# Designing a minibinder against a YecA family protein

The target is a YecA family protein from an unclassified Nitrosomonas.

Target sequence: MSEADYDQLSLFLDRFKHELAMNLEMLDGFFTALHCSPEIMPPSTYFPEIWGDGEMPDDEAFENDQQAEIFVKLLLRHWNDVLHRLKNEKVFLPIIFSDESGESFSGNDWAKGFMRGTEFHRADWLDLMDNEEEGGALVAIFALFYEHDPDPSMRPYKEPVSEELREKLLINLSAGVMHIYRYFEPQRKMASQLARQTGTLRREQAKTGRNAPCPCGSGKKYKKCCGEVTLH

Starting binder sequence: SPSPVDEELEKLQKELKELKKEFEEVMENPDSEDAEEKIKKILKKFRKVLKKLFQLIAENGLPLEPFMPFFLFFLMNWQFQ

The two are predicted to dock like this:
């Protein structure tokens, strides 16, 4: 994705009014958690979380069907970009915005998006947390998520986080993501193999029609929306 | 009225808060005799209660987010084990 594509995606996300609607930083964390998870979910399942209330916004979010189609394409490109960063880069680099001064960035919104993604596979994420050797991979992410908890006694740090400590937290966040991605990899491979076998049997018994609704929830026909993305 | 699950959640959270308070009190005098041994016992009890909480969350399909501050506290202090 180009910088202009990310700028356009961010502008679309800013149109959602719900208090739980995601910005681009939250979306990057959200997609990261979903890609780390032991089973990859269809877009129709996770897209509603992006705009906050499980329903598409009213007409004000999109002026026409073409804007909605562009938005869905940008979402899917970002989804694939996150997977590419997890699979092909030595260091995972999260999308985190600086403050208005351009000199400080918290990572709190990234952690918020990540946490919402873990709620799709609660039992599996609890198993990771209970693993003495691997549960520590979540520390930096949770520290950033709970940094400003409304209950001061539940915050991980009693004093403001220094610039040095924040840099360490962000480094540990990146390392933790890679550990979590590897931790669930065997389960993802098993789930992918099973899905391929099931899909083969389903093709022989029945095929998705070319005019069938797209499973991504865009309202477009399968062949015109997600038919060419079945390979990823 | 609170459900039985809500009552058990409240009980487990209260136990975790009490154990956290005990840990913090020992840490006010970390060089005192028996401090290291007391900390190990507190963290062992803390882990046991956390496992009960995780089981209750999993069995009842509860969201993770409200309960993870206690888990984070445990992980940040695990180096005393």
């Amino acid at each position: 994705m180009s910088e202009a594509d990310y700028d356009q995606l961010s502008l679309f996300l800013d149109r959602f009014k719900h208090e739980l609607a995601m910005n681009l930083e939250m979306l990057d964390g959200f997609f990261t958690a979903l890609h780390c998870s032991p089973e990859i979910m269809p877009p129709s399942t996770y897209f509603p979380e992006i705009w906050g209330d499980g329903e598409m916004p009213d007409d004000e979010a999109f002026e026409n069907d073409q804007q909605a189609e562009i938005f869905v394409k940008l979402l899917l490109r970002h989804w694939n970009d996150v997977l590419h960063r997890l699979k092909n880069e030595k260091v995972f680099l999260p999308i985190i915005f600086s403050d208005e001064s351009g000199e400080s960035f918290s990572g709190n919104d990234w952690a918020k998006g990540f946490m919402r993604g873990t709620e799709f596979h609660r039992a599996d994420w609890l198993d990771l947390m209970d693993n003495e050797e691997e549960g520590g991979a979540l520390v930096a992410i949770f520290a950033l998520f709970y940094e400003h908890d409304p209950d001061p006694s539940m915050r991980p740090y009693k004093e403001p986080v220094s610039e040095e400590l924040r840099e360490k937290l962000l480094i540990n966040l990146s390392a933790g993501v890679m550990h979590i991605y590897r931790y669930f990899e065997p389960q993802r491979k098993m789930a992918s193999q099973l899905a391929r076998q099931t899909g083969t049997l389903r093709r022989e018994q029945a095929k998705t029609g070319r005019n069938a609704p797209c499973p991504c929830g865009s309202g477009k026909k399968y062949k015109k929306c997600c038919g060419e993305v079945t390979l990823h | 009225s609170p459900s039985p699950v809500d009552e058990e959640l409240e009980k487990l959270q209260k136990e975790l808060k009490e154990l956290k308070k005990e840990f913090e009190e020992v840490m006010e005098n970390p060089d005192s005799e028996d401090a290291e041994e007391k900390i190990k016992k507190i963290l062992k009890k803390f882990r046991k209660v956390l496992k009960k909480l995780f089981q209750l969350i999993a069995e009842n399909g509860l969201p993770l987010e409200p309960f993870m501050p206690f888990f984070l506290f445990f992980l940040m202090n695990w180096q005393f084990q």

All structures and binding effects described here are computed predictions, not laboratory observations.

## Helix 1 and the loop

Q: Does changing lysine 20 to glutamate make a better predicted binder?

A: No, a far worse one, so the starting design remains the parent sequence. Lys20, in helix 1, hydrogen-bonds to the backbone of target Ser153. Glutamate reverses the charge and cannot donate that bond, which may be why no reliable complex emerges.

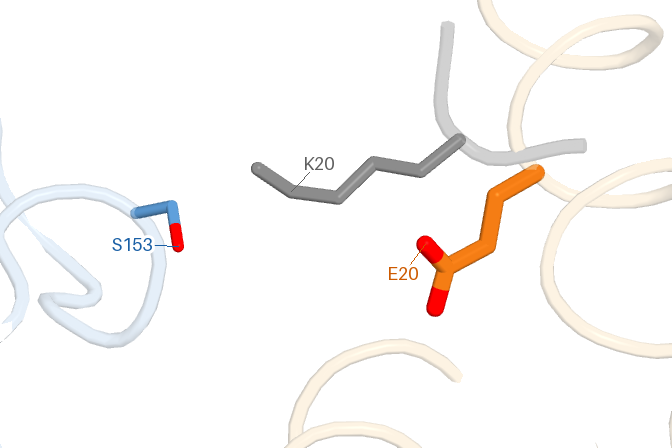
Lysine 20 to glutamate beside target Ser153, with the old side chain gray, the new one orange and target residues blue. Here and below, any dashes link polar atoms that lie close in one sampled model; the text counts only contacts that most of the models share.

Q: Is phenylalanine 67 to tyrosine predicted to be favourable or unfavourable for binding?

A: Favourable, and this design becomes the parent sequence. Neither ring at this loop position touches the target consistently. Binder Pro63 gains contact with target Arg122, but the benefit has no clear explanation.

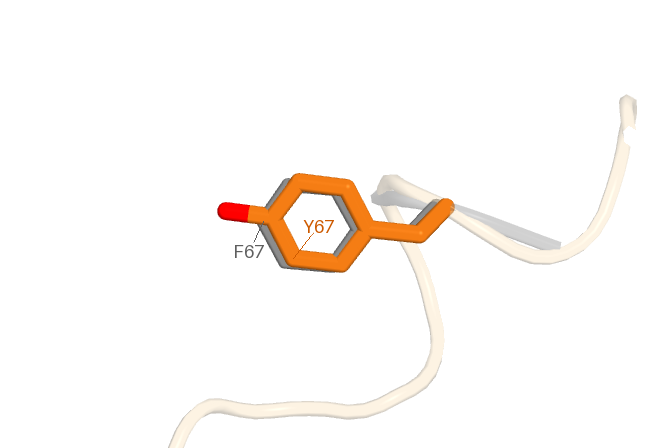
Phenylalanine 67 to tyrosine, with no target residue close enough to draw.

Q: Is modelled binding tighter or looser after changing proline 63 to aspartate?

A: Much looser. Pro63 rests against target Arg122, whereas the aspartate design has no convincing placement. Proline's rigid ring may be needed to shape the loop, so it stays.

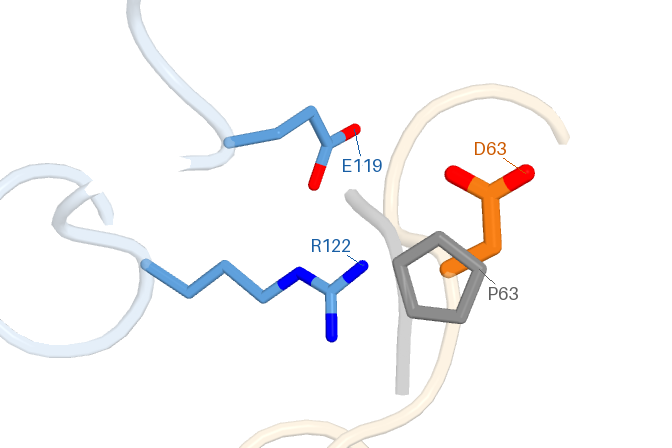
Proline 63 to aspartate, overlaid on the parent's pose, near target Glu119 and Arg122.

Q: Which way does predicted affinity move with leucine 64 to proline?

A: Sharply downward, and leucine stays. In the loop, Leu64 lies against target Glu119, Arg122 and Leu126 and makes a backbone hydrogen bond to Glu119. Proline has less reach and no backbone NH, plausible reasons why the model finds no dependable fit.

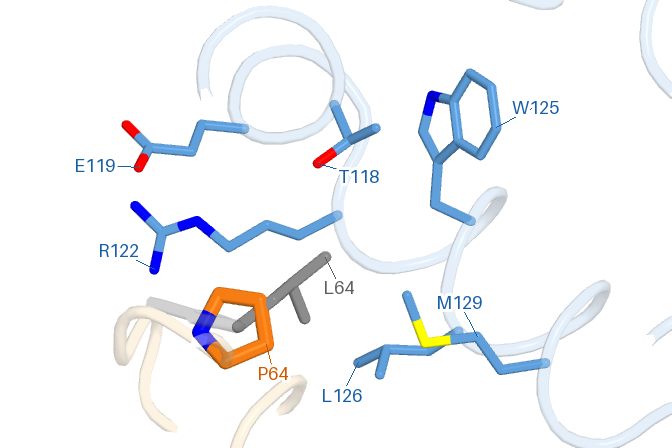
Leucine 64 to proline among target Thr118, Glu119, Arg122 and Leu126.

## Helices 2 and 3 and the loop between them

Q: Does leucine 75 to valine compromise predicted binding?

A: It doesn't; it strengthens it greatly, giving a new parent sequence. Both hydrophobic side chains reach from helix 3 to target Val139, while binder Pro63 eases away from target Arg122. These contacts do not account for so large a gain.

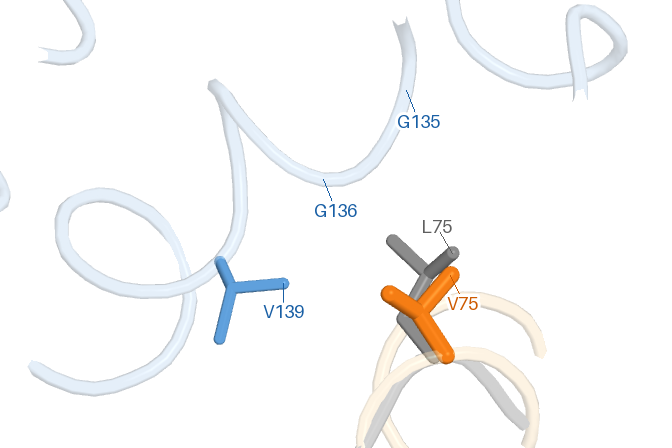
Leucine 75 to valine near target Gly135, Gly136 and Val139.

Q: Is phenylalanine 54 to tyrosine expected to make a better binder?

A: No, a far worse one, and it is discarded. Phe54, in helix 2, sits against target Leu126, Met129 and Asp130. With tyrosine the complex becomes uncertain, suggesting that this snug, partly greasy site accommodates an added hydroxyl poorly.

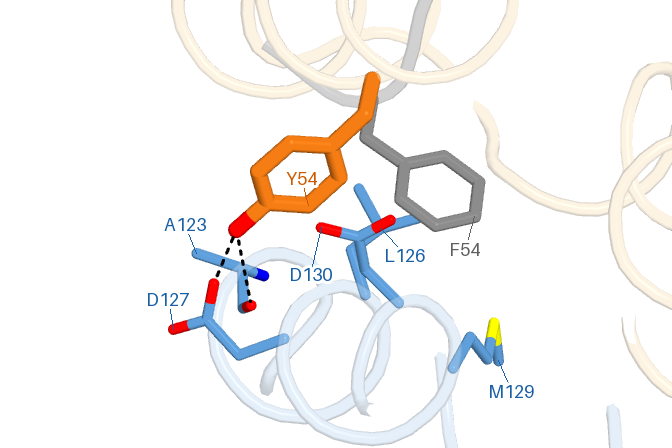
Phenylalanine 54 to tyrosine beside target Leu126, Met129 and Asp130.

Q: Does the model treat phenylalanine 54 to glycine as favourable or unfavourable?

A: Strongly unfavourable, so Phe54 stays. Glycine only grazes target Leu126, giving up the ring's hydrophobic cover. Binder Phe71 now reaches that leucine, but binder Leu64 slips off it and Leu62 loses its backbone hydrogen bond to target Arg122.

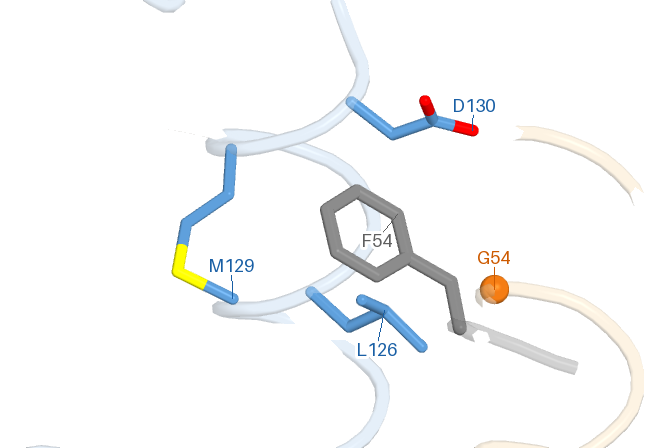
Phenylalanine 54 to glycine near target Leu126, Met129 and Asp130.

Q: Should we expect tighter or looser binding after proline 63 to asparagine?

A: Much looser, and the change is dropped. In this parent sequence Pro63 only brushes target Glu119 and Arg122, yet replacing it leaves no trustworthy pose. Asparagine is neutral, so lost loop rigidity is a likelier cause than charge.

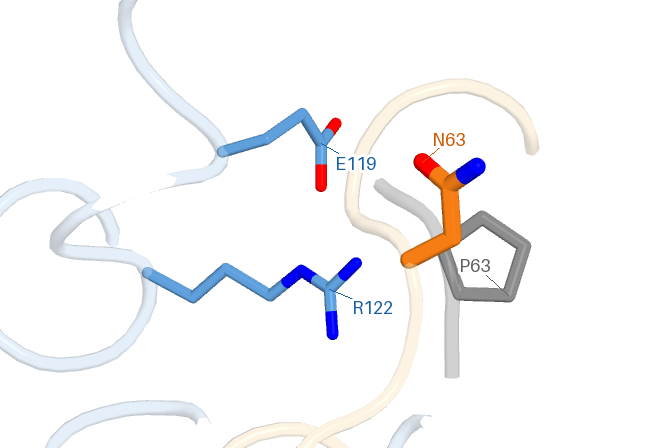
Proline 63 to asparagine near target Glu119 and Arg122.

Q: Where does computed affinity go with alanine 58 to lysine plus methionine 68 to phenylalanine?

A: Far downward; neither is kept. In helix 2, Ala58 scarcely meets target Leu126, whereas lysine contacts it and Ala123 and forms a salt bridge with Asp127. In helix 3, Phe68 retains methionine's contacts with target Met129, Phe142 and Tyr146 and adds Met115. However, the binder's loop loses contacts with target Met115, Thr118 and Arg122. This design cannot separate the two changes.

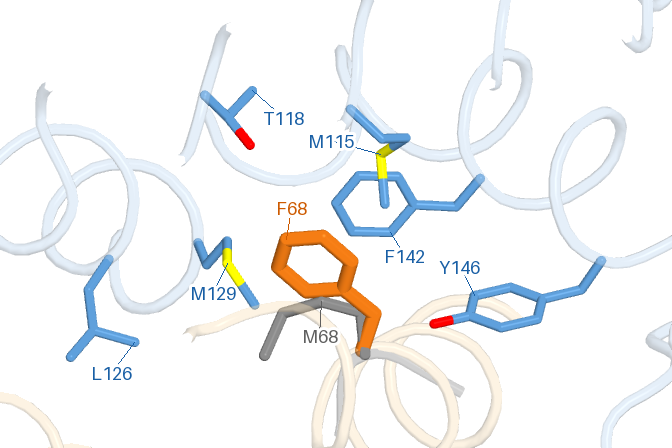
Methionine 68 to phenylalanine among target Met115, Met129, Phe142 and Tyr146.

Q: Is predicted binding compromised by leucine 62 to isoleucine with methionine 68 to valine?

A: Yes, badly, and both are discarded. Ile62 lacks the backbone hydrogen bond that Leu62 makes from the loop to target Arg122. The shorter Val68 gains target Met115 but no longer reaches Met129. Either loss could matter.

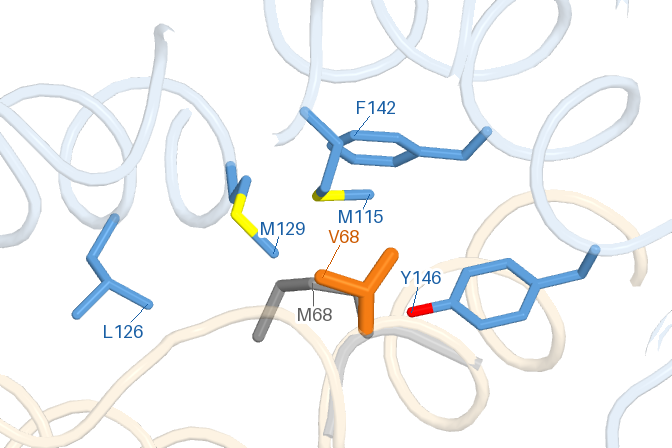
Methionine 68 to valine near target Met115, Met129, Phe142 and Tyr146.

Q: Do proline 69 to alanine and valine 75 to methionine make a better predicted binder?

A: Yes, and this design becomes the parent sequence. In helix 3, Ala69 retains proline's contacts with target Tyr146 and Met154 and adds a backbone hydrogen bond to Tyr146, perhaps through its newly available NH. The longer Met75 touches target Gly135 as well as Val139. Binder Met68 also gains a backbone hydrogen bond to Tyr146, and Leu72 gains contact with target Ala143 and Tyr146. The credit belongs to the pair.

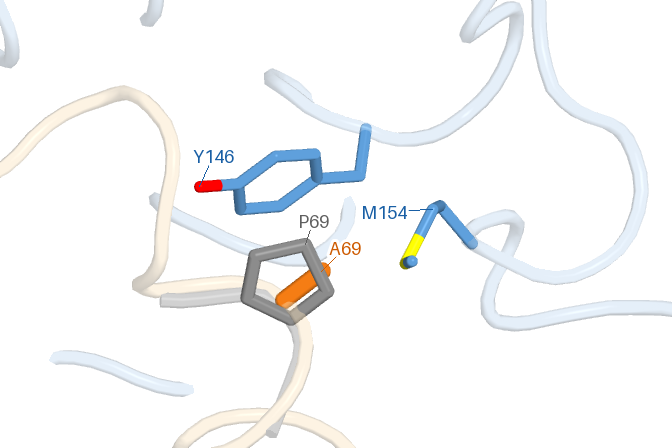
Proline 69 to alanine beside target Tyr146 and Met154.

Q: Is glycine 61 to aspartate favourable or unfavourable for modelled binding?

A: Neither; it looks neutral, and glycine stays. Asp61 preserves the loop's backbone hydrogen bond to target Arg122 and adds a salt bridge to it, while binder Phe70 loses contact with target Met154. The charge pair may simply be worth little in competition with water.

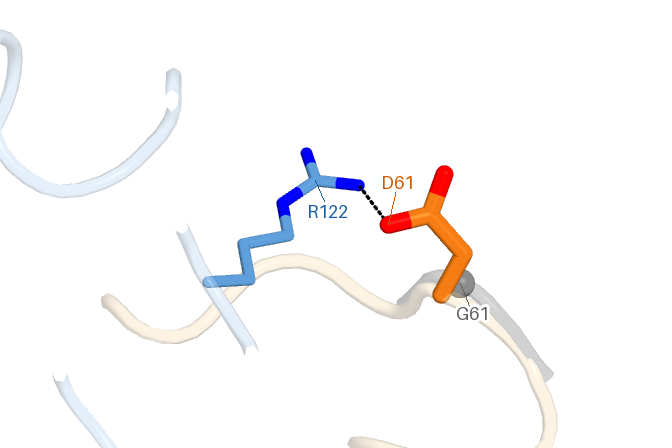
Glycine 61 to aspartate beside target Arg122.

Q: Is predicted binding tighter or looser after lysine 20 to glutamine with phenylalanine 54 to tyrosine?

A: Much looser, so both are dropped. Gln20 loses lysine's hydrogen bond to target Ser153. Tyr54 hydrogen-bonds to target Asp127 and still touches Leu126 and Asp130, but leaves Met129. The earlier drop with tyrosine alone makes it a suspect, while glutamine's share is unknown.

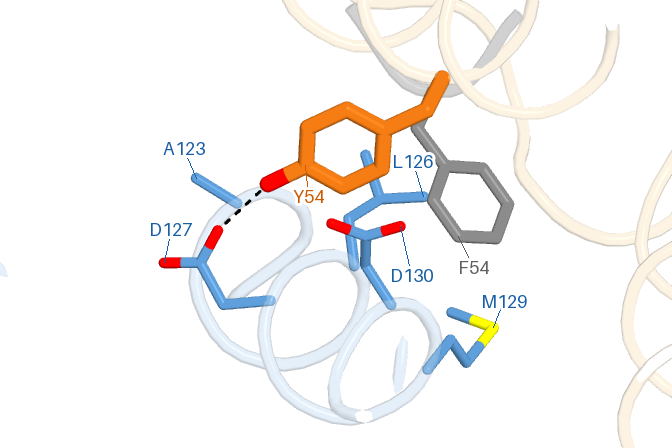
Phenylalanine 54 to tyrosine among target Leu126, Asp127, Met129 and Asp130.

## The face of helix 3

Q: Which direction does expected affinity take with methionine 68 to tyrosine?

A: Steeply downward, and methionine stays. Tyr68 adds contact with target Met115 and a hydrogen bond to Thr118, but loses the backbone bond to Tyr146. Binder Leu62, Leu64 and Glu65 lose contacts with target Arg122, Thr118 and Met115, respectively, suggesting that the ring displaces the loop.

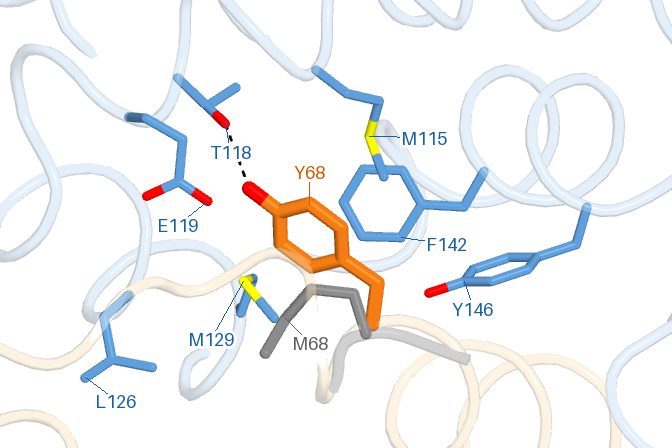
Methionine 68 to tyrosine among target Met115, Thr118, Met129, Phe142 and Tyr146.

Q: Does methionine 68 to phenylalanine, on its own, compromise computed binding?

A: Yes, severely, and it is discarded. Like tyrosine, Phe68 reaches target Met115 but gives up the backbone bond to Tyr146, and the same loop contacts disappear. A rigid ring therefore seems disruptive even without a hydroxyl, whereas methionine can bend to fit.

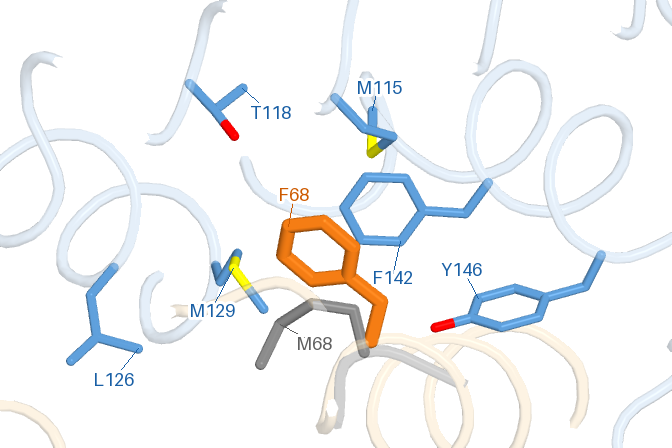
Methionine 68 to phenylalanine near target Met115, Thr118, Met129, Phe142 and Tyr146.

Q: Does phenylalanine 71 to lysine give a better binder in the model?

A: No, a far worse one, so Phe71 stays. Its ring nestles against target Met129, Gly135, Leu138 and Phe142, while lysine only skims Met129 and Asp130. Binder Tyr67 moves in to contact those two residues, but Phe54 and Leu64 lose contacts. This hydrophobic patch probably suits a charged side chain poorly.

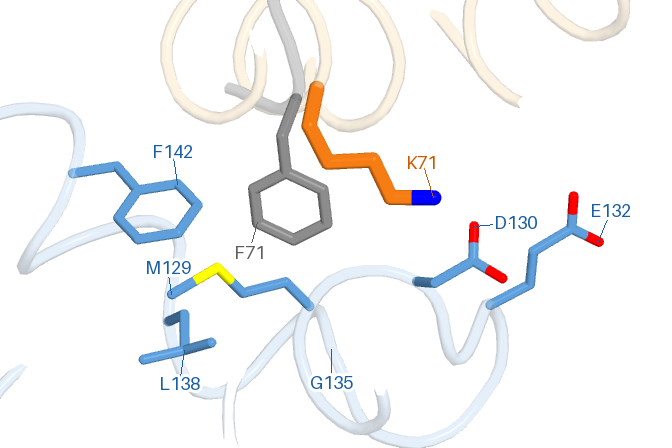
Phenylalanine 71 to lysine near target Met129, Asp130, Gly135, Leu138 and Phe142.

Q: Is phenylalanine 70 to tyrosine predicted to help or hinder binding?

A: Neither, really, and the parent sequence is retained. Both rings lean on target Met154, and the hydroxyl finds no new partner on the target.

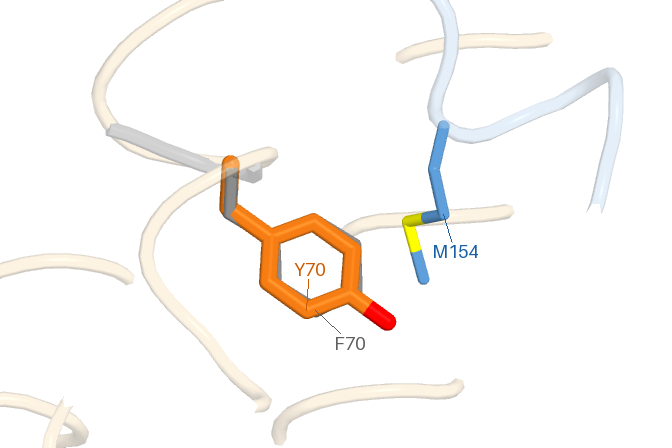
Phenylalanine 70 to tyrosine beside target Met154.

Q: Is modelled binding tighter or looser after proline 63 to glutamate with leucine 72 to tyrosine?

A: Much looser, and neither is kept. Pro63 lightly touches target Glu119 and Arg122, while Leu72 fits among target Val139, Phe142, Ala143, Tyr146 and Pro156. With both replaced, no credible complex is found. Tyrosine may crowd that pocket, but losing proline could be enough, as in the earlier designs.

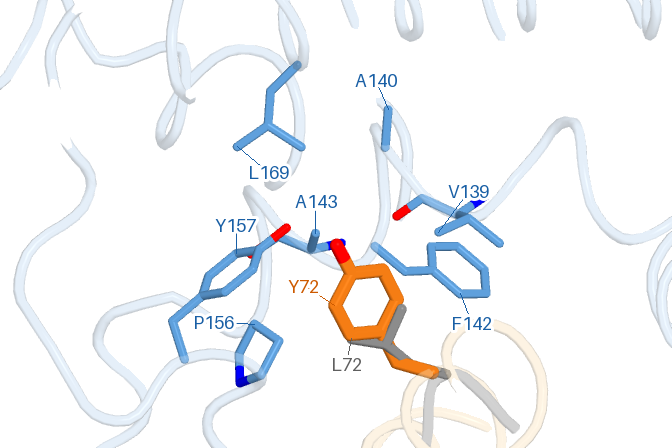
Leucine 72 to tyrosine, overlaid on the parent's pose, among target Val139, Phe142, Ala143 and Pro156.

## The whole interface

The best design carries phenylalanine 67 to tyrosine, proline 69 to alanine and leucine 75 to methionine, reached by way of valine. It is predicted to bind far better than the starting design, with a confidently modelled interface.

Final binder sequence: SPSPVDEELEKLQKELKELKKEFEEVMENPDSEDAEEKIKKILKKFRKVLKKLFQLIAENGLPLEPYMAFFLFFMMNWQFQ

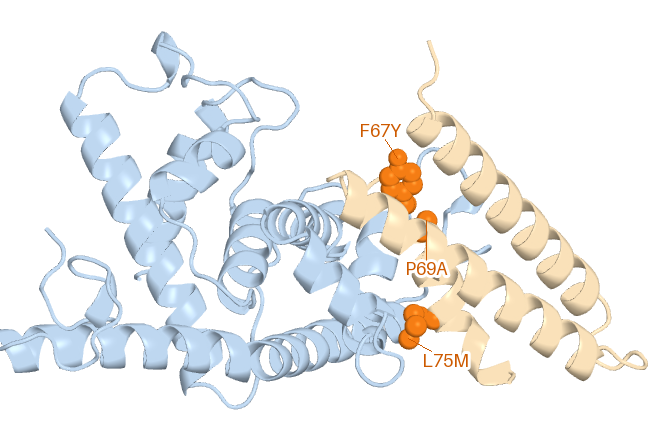
The final complex, with the target pale blue, the binder pale orange and side chains that differ from the start as orange spheres.

The predictions favour a hydrophobic centre on the binder: Phe54 against target Leu126 and Met129, flexible Met68 against Met129, Phe142 and Tyr146, and Phe71 against Leu138 and Phe142. Beside them, binder Leu72 and Met75 cover target Val139. Small Ala69, tested only together with Met75, offers a backbone hydrogen bond to target Tyr146.

Around this centre, the predictions favour keeping binder Lys20 as a hydrogen-bond donor to target Ser153, Tyr67 in the loop, and rigid Pro63 next to Leu64. The loop's backbone bonds them to the target at Glu119, Arg122 and Tyr146, through binder positions 61, 62, 64 and 65. Aspartate at 61 and tyrosine at 70 are tolerated without predicted benefit.

The models argue against glutamate at binder position 20, tyrosine or glycine at 54, polar replacements for Pro63, proline at 64, aromatic rings at 68 and lysine at 71. A new salt bridge or hydrogen bond appears to offer little when it comes at the cost of hydrophobic fit or the loop's backbone contacts.